User: What chemical problem does this site on a Bacteroidota DNA-binding protein pose for an antibody Fv?

Target: MNENITKDDLRQFRMTLLNDIIELLKDNATDKKQKIEALDWLRSRAIRRMMDISPATLQNLRVAGKIRYKKVLGSYYYKYADIQKLFQD

Starting design: VH: QVQLQQSGAEVKKPGESLKISCKGSGYTSTRYAFGWVRQMPGKGLEWMGIIYPNLDLTRYSPSFQGQVTISADKSISTAYMQWSSLKASDTAMYYCARQPWGRGPGRKKKDGDRKHIWGQGTMVTVSS VL: DIQMTQSPSTLSASVGDRVTITCRASQSIDDELAWYQQKPGKAPKLLIYQASNLQSGVPSRFSGSESGTEFTLTISSLQPDDFATYYCQQDYTEPYTFGQGTKLEIK

This is the structural model for those sequences.
């Protein structure tokens, strides 16, 4: 075996899988917002659609260090709590 | 009613400094950005940069980086553009525009559409 | 930088005509394209956002569409108030570049 699976690898796999499942439910989910709120990390597309954030604004938030992010399998994922904080009024 | 009021026309000589302003009124949210656009006489529109006052974040077009300073005072809902040393080539109309940078959960597209609000423009003339 | 190429540069038309203005992006910008109308001495006015969404208060004779990296503004029946200069702008990535403009004139 040329790779060891860590606890973090399993968390990342769970995260990507849950995001994929939520994306598949988009046409049928009237309460999709509540399901997304249960996730720790969200893919860029989910955030942009939920919060109406342009791709450019999301990139600026990432580059400026305003939200925590990680890159997993070529995709950016963002800490949902940090996104919520930006929209609390 | 949401409005953007820009400072008045300016006539300057090369080498002088200048600060122009763009004041918003009627706002109920802090999640707006102020964009700046230049229009040289008889020419098209050029995006210069954007400021997100509530994020302390300013971004410039590469063409304008280092040539102007964009700033804001969140307490009075005002954005600014500054030149430290004007050139004749800075003669142009300068527009500010307010735009939302995001909407919270449950947003309705139609009710927020007028958020793309433009100021009347500030004409800056620099002549030797 | 993403280049936005507008065509035509000038368009002559009569009241009642159907006109189209096109804007091509040098790379994919998803649907993040806006159309603006500008009259002499006035600030630009947003007509269409996200390629096809009509801004509130804009007449329904204006519409926008996309095919790949090509975007089209259509005015279905020209009115006297529509003679102006039109710009596209991408807001997908910085710098948020404009097309060079299309002047729509009375024939």
């Amino acid at each position: 075996m040329n790779e060891n699976i860590t606890k973090d690898d399993l968390r990342q796999f769970r995260m990507t899988l849950l995001n994929d499942i939520i994306e598949l439910l988009k046409d049928n989910a009237t309460d999709k917002k509540q399901k997304i709120e249960a996730l720790d990390w969200l893919r860029s597309r989910a955030i942009r659609r939920m919060m109406d954030i342009s791709p450019a604004t999301l990139q600026n938030l990432r580059v400026a260090g305003k939200i925590r992010y990680k890159k997993v399998l070529g995709s950016y994922y963002y800490k949902y709590a940090d996104i919520q904080k930006l929209f609390q009024d | 009613q949401v409005q953007l009021q820009q400072s008045g026309a300016e006539v300057k000589k090369p080498g002088e400094s200048l600060k122009i302003s763009c004041k918003g009124s009627g706002y109920t949210s802090t999640r707006y950005a102020f964009g700046w656009v230049r229009q040289m006489p008889g020419k098209g529109l050029e995006w210069m940069g954007i400021i997100y006052p509530n994020l302390d974040l300013t971004r410039y077009s590469p063409s304008f980086q280092g040539q102007v300073t964009i700033s804001a005072d969140k307490s009075i809902s005002t954005a600014y553009m500054q030149w430290s040393s004007l050139k004749a080539s800075d003669t142009a109309m300068y527009y500010c525009a307010r735009q939302p940078w995001g909407r919270g959960p449950g947003r309705k597209k139609k009710d927020g559409d007028r958020k793309h609000i433009w100021g009347q423009g500030t004409m800056v003339t620099v002549s030797s | 930088d993403i280049q936005m190429t507008q065509s035509p540069s000038t368009l002559s038309a009569s009241v009642g005509d159907r006109v189209t203005i096109t804007c091509r992006a040098s790379q994919s910008i998803d649907d993040e394209l806006a159309w603006y109308q500008q009259k002499p001495g006035k600030a630009p006015k947003l007509l269409i956002y996200q390629a096809s969404n009509l801004q509130s208060g804009v007449p329904s004779r204006f519409s926008g569409s996309e095919s790949g990296t090509e975007f089209t503004l259509t005015i279905s029946s020209l009115q006297p108030d529509d003679f102006a200069t039109y710009y596209c702008q991408q807001d997908y990535t910085e710098p948020y570049t404009f097309g060079q403009g299309t002047k729509l004139e009375i024939k």

Reply: The largely helical site mixes greasy side chains, such as Met51, Leu86 and Phe87, with polar Thr57 and Asn60 and charged Arg48 and Asp52. A binder must cover the former without burying the latter unpartnered. All structures and outcomes here are computed, not measured, with binding judged by how a structure predictor rates each interface.

Numbering is sequential along each chain. Binder residues are marked HC (heavy chain) or LC (light chain), and unmarked residues are the target's.

User: The first trial changes HC Arg103 to Phe and HC Pro105 to Ile, both in CDR-H3. The arginine has a backbone hydrogen bond with Met51 and a salt bridge with Asp52, while the proline rests against Lys33 and Met51. What happens?

Reply: The calculation disfavors the pair and yields no reliable pose. Losing either the charge or the proline's stiffness could be responsible.

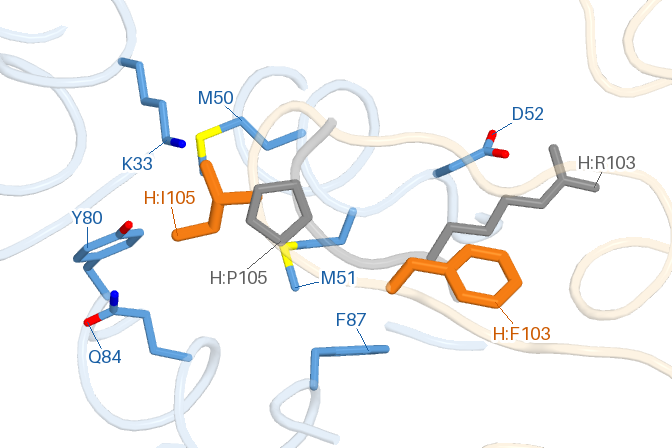
HC Arg103 to Phe and HC Pro105 to Ile near Lys33, Met51 and Asp52, with old side chains gray, new ones orange and target residues blue. The close-ups each come from a single predicted structure, whose polar contacts are dashed; the text counts only contacts that most of the models share.

User: What about HC Arg31 to Ser with HC Leu57 to Asp? The arginine touches Phe87 and pairs with Asp89, and the leucine lies against Asn60 and Ala64.

Reply: This is disfavored relative to the starting design, and its placement is uncertain. Both changes plausibly give up nonpolar contact.

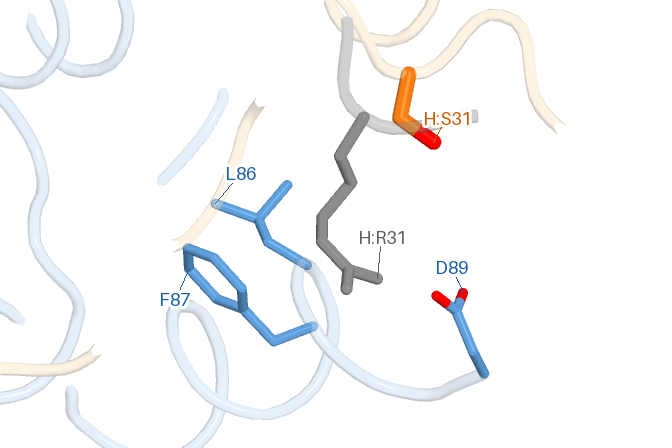
HC Arg31 to Ser, with Leu86, Phe87 and Asp89.

User: Next come HC Leu55 to Tyr and LC Tyr92 to Glu. The leucine contacts Leu61 and the tyrosine Pro55, and their backbones hydrogen-bond to Lys66 and Ala56, respectively.

Reply: The prediction disfavors them, so the starting design remains the running best. Without a dependable structure, crowding by the new ring and a poorly placed charge are only guesses.

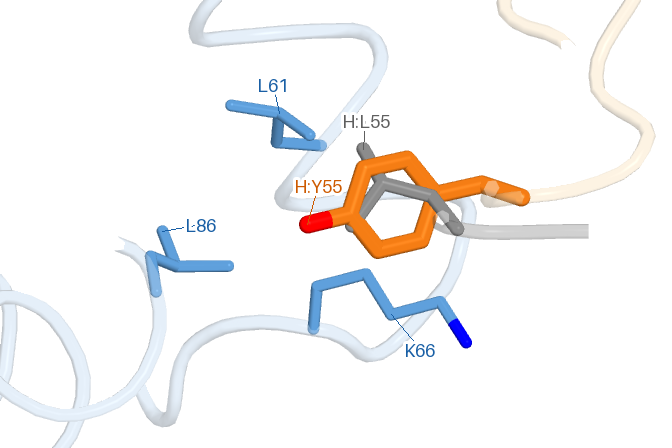
HC Leu55 to Tyr, with Leu61, Lys66 and Leu86.

User: And HC Gly102 to Pro alone? The glycine only grazes Met51, Asp52, Ile53 and Phe87.

Reply: It is disfavored, with no trustworthy pose. The loop may need glycine's flexibility or small size here.

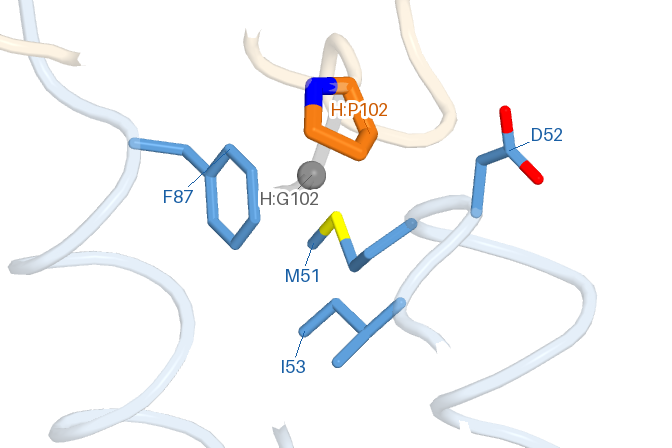
HC Gly102 to Pro, with Met51, Asp52, Ile53 and Phe87.

User: Suppose that trial's position instead goes from HC Gly102 to Met, alongside HC Arg103 to Val, replacing the arginine that bonds to Met51 and Asp52.

Reply: The calculation disfavors this too, and cannot place the binder with confidence. Added bulk and lost charge are both candidate causes.

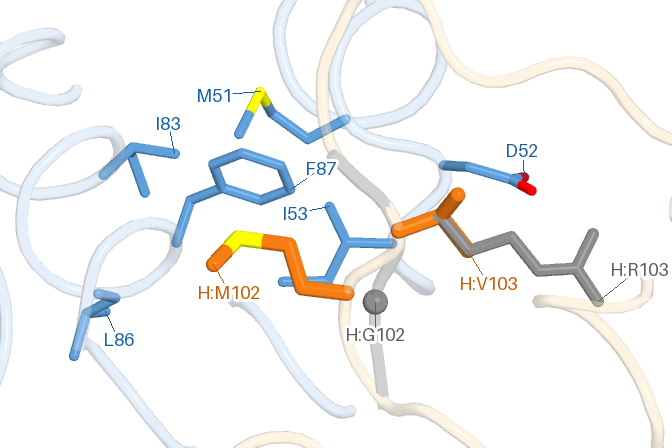
HC Gly102 to Met and HC Arg103 to Val, near Met51, Asp52 and Phe87.

User: How about HC Lys109 to Tyr with LC Tyr92 to His? The lysine has no lasting target contact, while the tyrosine meets Pro55 and the Ala56 backbone.

Reply: The pair is favored, and both changes enter the running best. HC Tyr109 hydrogen-bonds to Asp52, while LC His92 only brushes Pro55. HC Arg59 and LC Glu94 lose their hydrogen bonds to Asn60. The new bond to Asp52 may help, but the trial does not separate the changes.

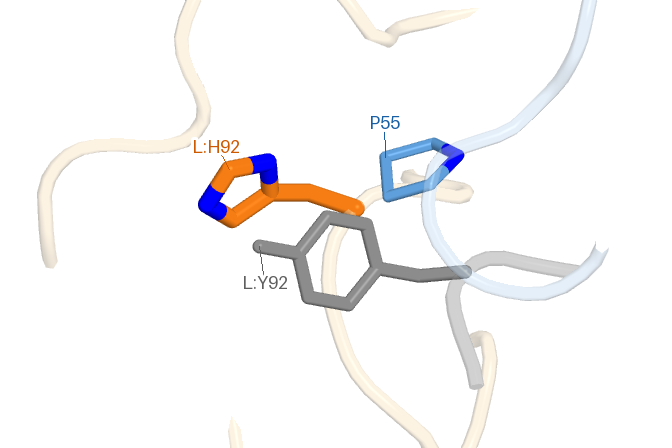
LC Tyr92 to His, beside Pro55.

User: Now HC Arg31 to Phe, in CDR-H1. In the running best, this arginine lies against Leu86 and Phe87, hydrogen-bonds to their backbone and pairs with Asp89.

Reply: The calculation favors it, and it is carried forward. HC Phe31 sits against Phe87, and HC Trp101 gains contact with Ile53, although HC Arg103 loses its salt bridge. An aromatic ring apparently suits this greasy patch better than a charged group, whose polar bonds must compete with water.

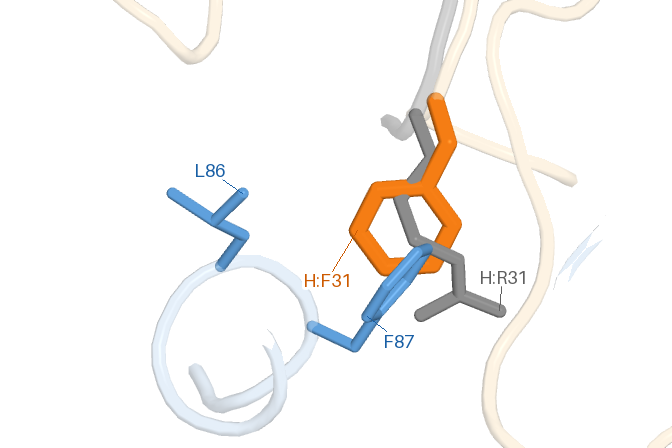
HC Arg31 to Phe, with Leu86 and Phe87.

User: What of HC Ser29 to Leu with LC Glu32 to Leu? The serine makes no consistent target contact, and the glutamate touches Pro55.

Reply: They are strongly disfavored. HC Leu29 still has no steady partner, and LC Leu32 contacts Arg48 and Pro55. These contacts do not explain the drop.

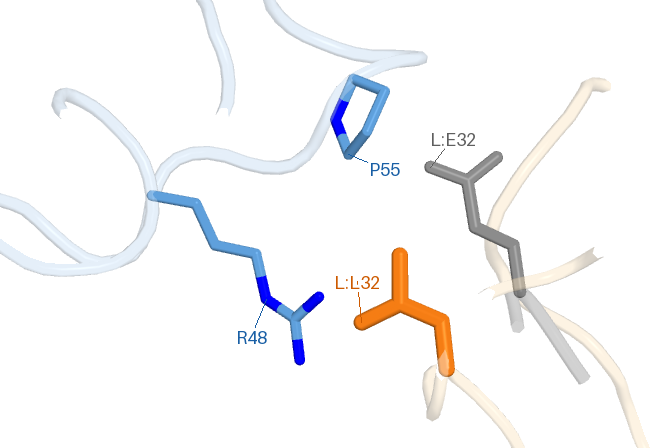
LC Glu32 to Leu, with Arg48 and Pro55.

User: And HC Gly104 to Leu? The glycine skims Met50, Met51 and Phe87.

Reply: That is heavily disfavored by the calculation. The leucine reaches Phe87, but HC Trp101 leaves Ile53, and the hydrogen bonds from HC Arg103 to Met50 and from HC Tyr109 to Asp52 disappear. The added side chain probably shifts CDR-H3, costing more than its new contacts repay.

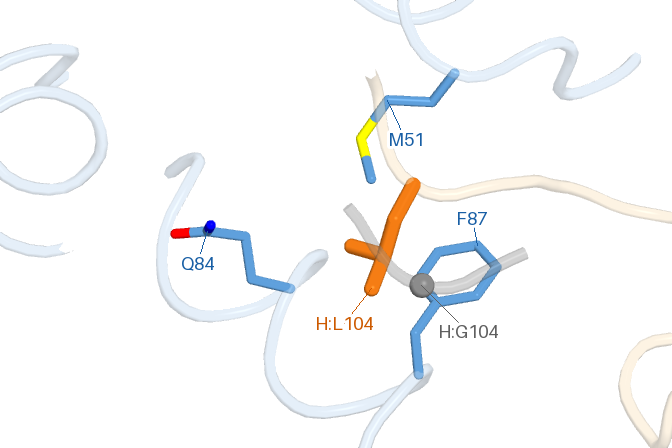
HC Gly104 to Leu, with Met51, Gln84 and Phe87.

User: Another trial combines LC Glu32 to Leu, at the Pro55 contact, with LC Glu94 to Asp. LC Glu94 currently hydrogen-bonds to Asn60.

Reply: The calculation is essentially indifferent, and neither change is kept. LC Asp94 preserves the bond, and LC Leu32 again meets Arg48 and Pro55. This casts suspicion on HC Leu29 in the earlier pairing, unless the aspartate is masking a cost here.

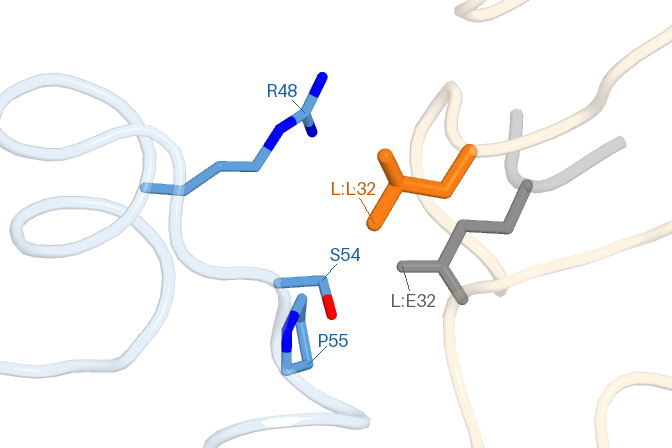
LC Glu32 to Leu, with Arg48, Ser54 and Pro55.

User: What about HC Tyr52 to Phe with LC Glu32 to Asp? The tyrosine hydrogen-bonds to Asn60, and the glutamate rests on Pro55.

Reply: The pair is sharply disfavored, leaving no credible pose. Removing the hydroxyl that binds Asn60 is a plausible cause, though the shorter acid may contribute.

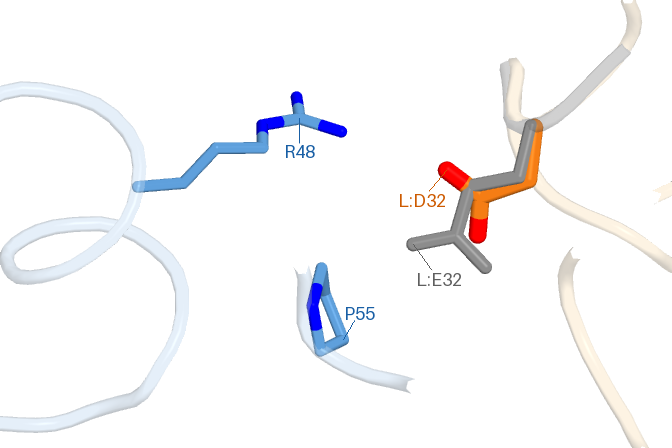
LC Glu32 to Asp, with Arg48 and Pro55.

User: Then LC Glu94 to Asp with LC Tyr96 to Leu, in CDR-L3? The glutamate bonds to Asn60, and the tyrosine lies against Ala56.

Reply: The calculation favors these, and both join the running best. LC Asp94 hydrogen-bonds to Asn60, nestles against it and adds a backbone hydrogen bond to Gln59, while LC Leu96 scarcely reaches Ala56. Elsewhere, LC Asp30 gains a salt bridge with Arg45 and LC Asp31 loses one with Arg48. Smaller side chains may let the loop settle closer, but neither change is tested alone.

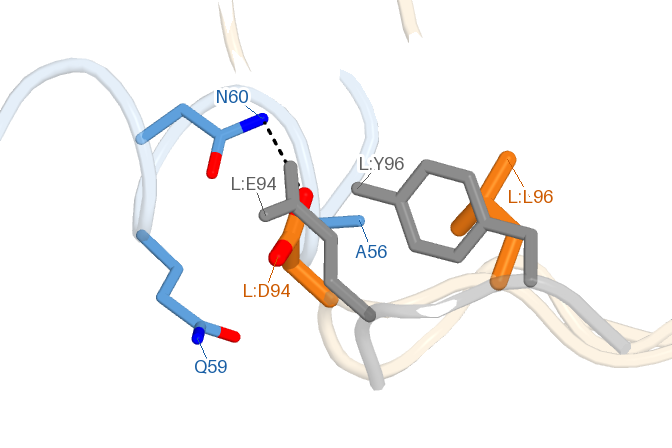
LC Glu94 to Asp and LC Tyr96 to Leu, with Ala56, Gln59 and Asn60.

User: How does HC Gly102 to Met fare with HC Arg103 to Phe? The glycine still grazes Met51, Asp52, Ile53 and Phe87. The arginine now touches Met51 and hydrogen-bonds to the backbone of Met50 and Met51.

Reply: It is strongly disfavored, and no convincing pose emerges. Phenylalanine cannot supply arginine's side-chain hydrogen bond, and methionine may crowd the loop.

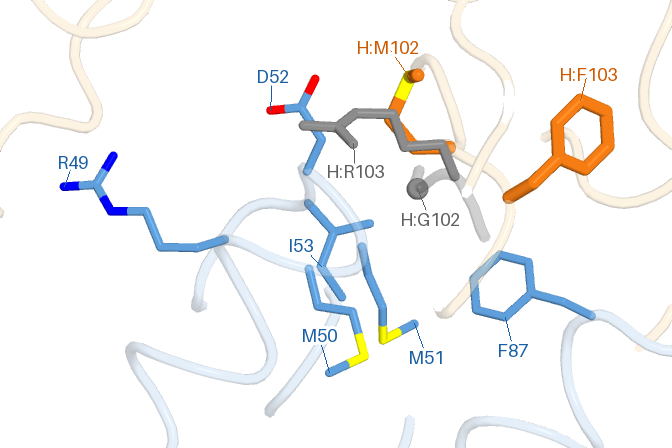
HC Gly102 to Met and HC Arg103 to Phe, near Met50, Met51 and Asp52.

User: And HC Tyr52 to Phe with HC Arg114 to Tyr? HC Tyr52 now touches Thr57 and hydrogen-bonds to it and Asn60, while the arginine forms a salt bridge with Asp52.

Reply: The calculation disfavors this by a wide margin. HC Phe52 touches Thr57 and Asn60 without bonding to them, and HC Tyr114 hardly meets Asp52. Each change removes polar pairing, so either could account for the loss.

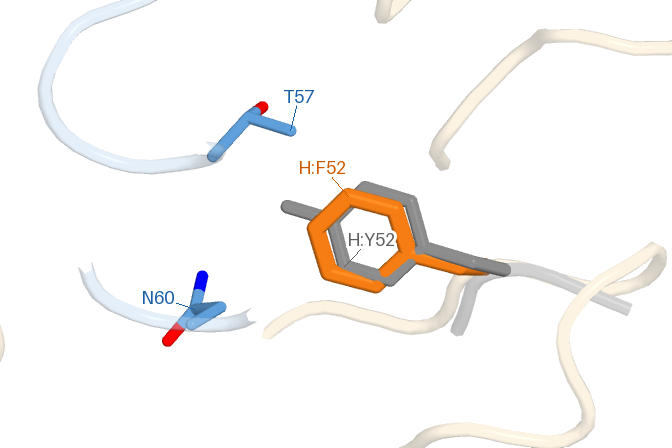
HC Tyr52 to Phe, with Thr57 and Asn60.

User: What about HC Tyr52 to His with LC Asp91 to Phe? The tyrosine bonds to Thr57 and Asn60, and the aspartate pairs with Arg48.

Reply: These are strongly disfavored. HC His52 makes only slight contact with Thr57 and Asn60, and LC Phe91 just brushes Ser54, Pro55 and Ala56. Histidine is probably too short to stand in for tyrosine, and the lost salt bridge may add to the cost.

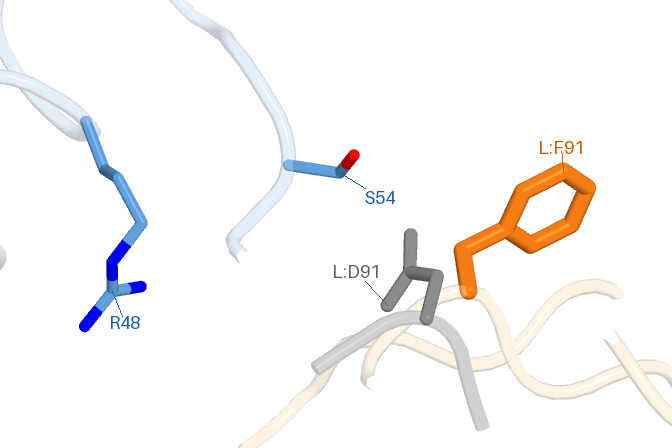
LC Asp91 to Phe, with Arg48 and Ser54.

User: Which design comes out best overall?

Reply: The one carrying HC Arg31 to Phe, HC Lys109 to Tyr, LC Tyr92 to His, LC Glu94 to Asp and LC Tyr96 to Leu. The calculation strongly favors it over the start and models its interface confidently.

Final design: VH: QVQLQQSGAEVKKPGESLKISCKGSGYTSTFYAFGWVRQMPGKGLEWMGIIYPNLDLTRYSPSFQGQVTISADKSISTAYMQWSSLKASDTAMYYCARQPWGRGPGRKYKDGDRKHIWGQGTMVTVSS VL: DIQMTQSPSTLSASVGDRVTITCRASQSIDDELAWYQQKPGKAPKLLIYQASNLQSGVPSRFSGSESGTEFTLTISSLQPDDFATYYCQQDHTDPLTFGQGTKLEIK

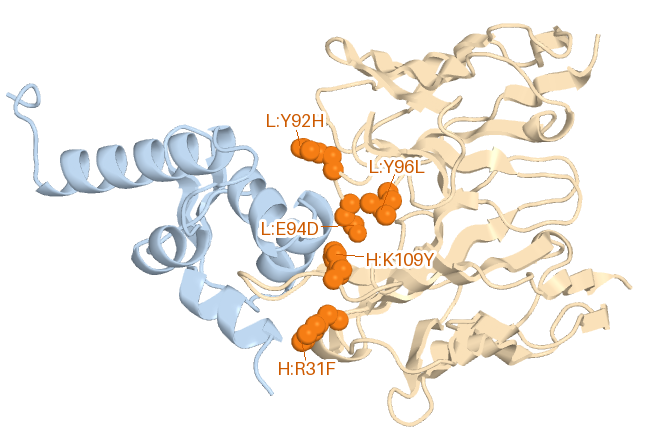
The final complex, with the target pale blue, the binder pale orange and side chains that differ from the start as orange spheres.

User: So what does this target want from a binder?

Reply: The predictions favor nonpolar cover for the patch around Ile53, Leu86 and Phe87, supplied by HC Phe31, HC Trp101 and HC Leu55. Only HC Phe31 is shown to help on its own.

Around that patch, they favor matched polar partners. HC Tyr52 offers a hydroxyl to Thr57 and Asn60, and HC Arg59 and the short acid LC Asp94 also bond to Asn60. HC Arg103 holds the backbone of Met50 and Met51, while HC Tyr109 and HC Arg114 engage Asp52. The acids LC Asp30, LC Glu32 and LC Asp91 face Arg45 and Arg48, although LC Glu32 looks replaceable in one pairing.

The predictions argue against replacing HC Gly102 or HC Gly104, where CDR-H3 seems to need small, flexible residues. They also discourage giving up the hydroxyl of HC Tyr52 or the charges of HC Arg103, HC Arg114 and LC Asp91, though that evidence comes only from paired changes.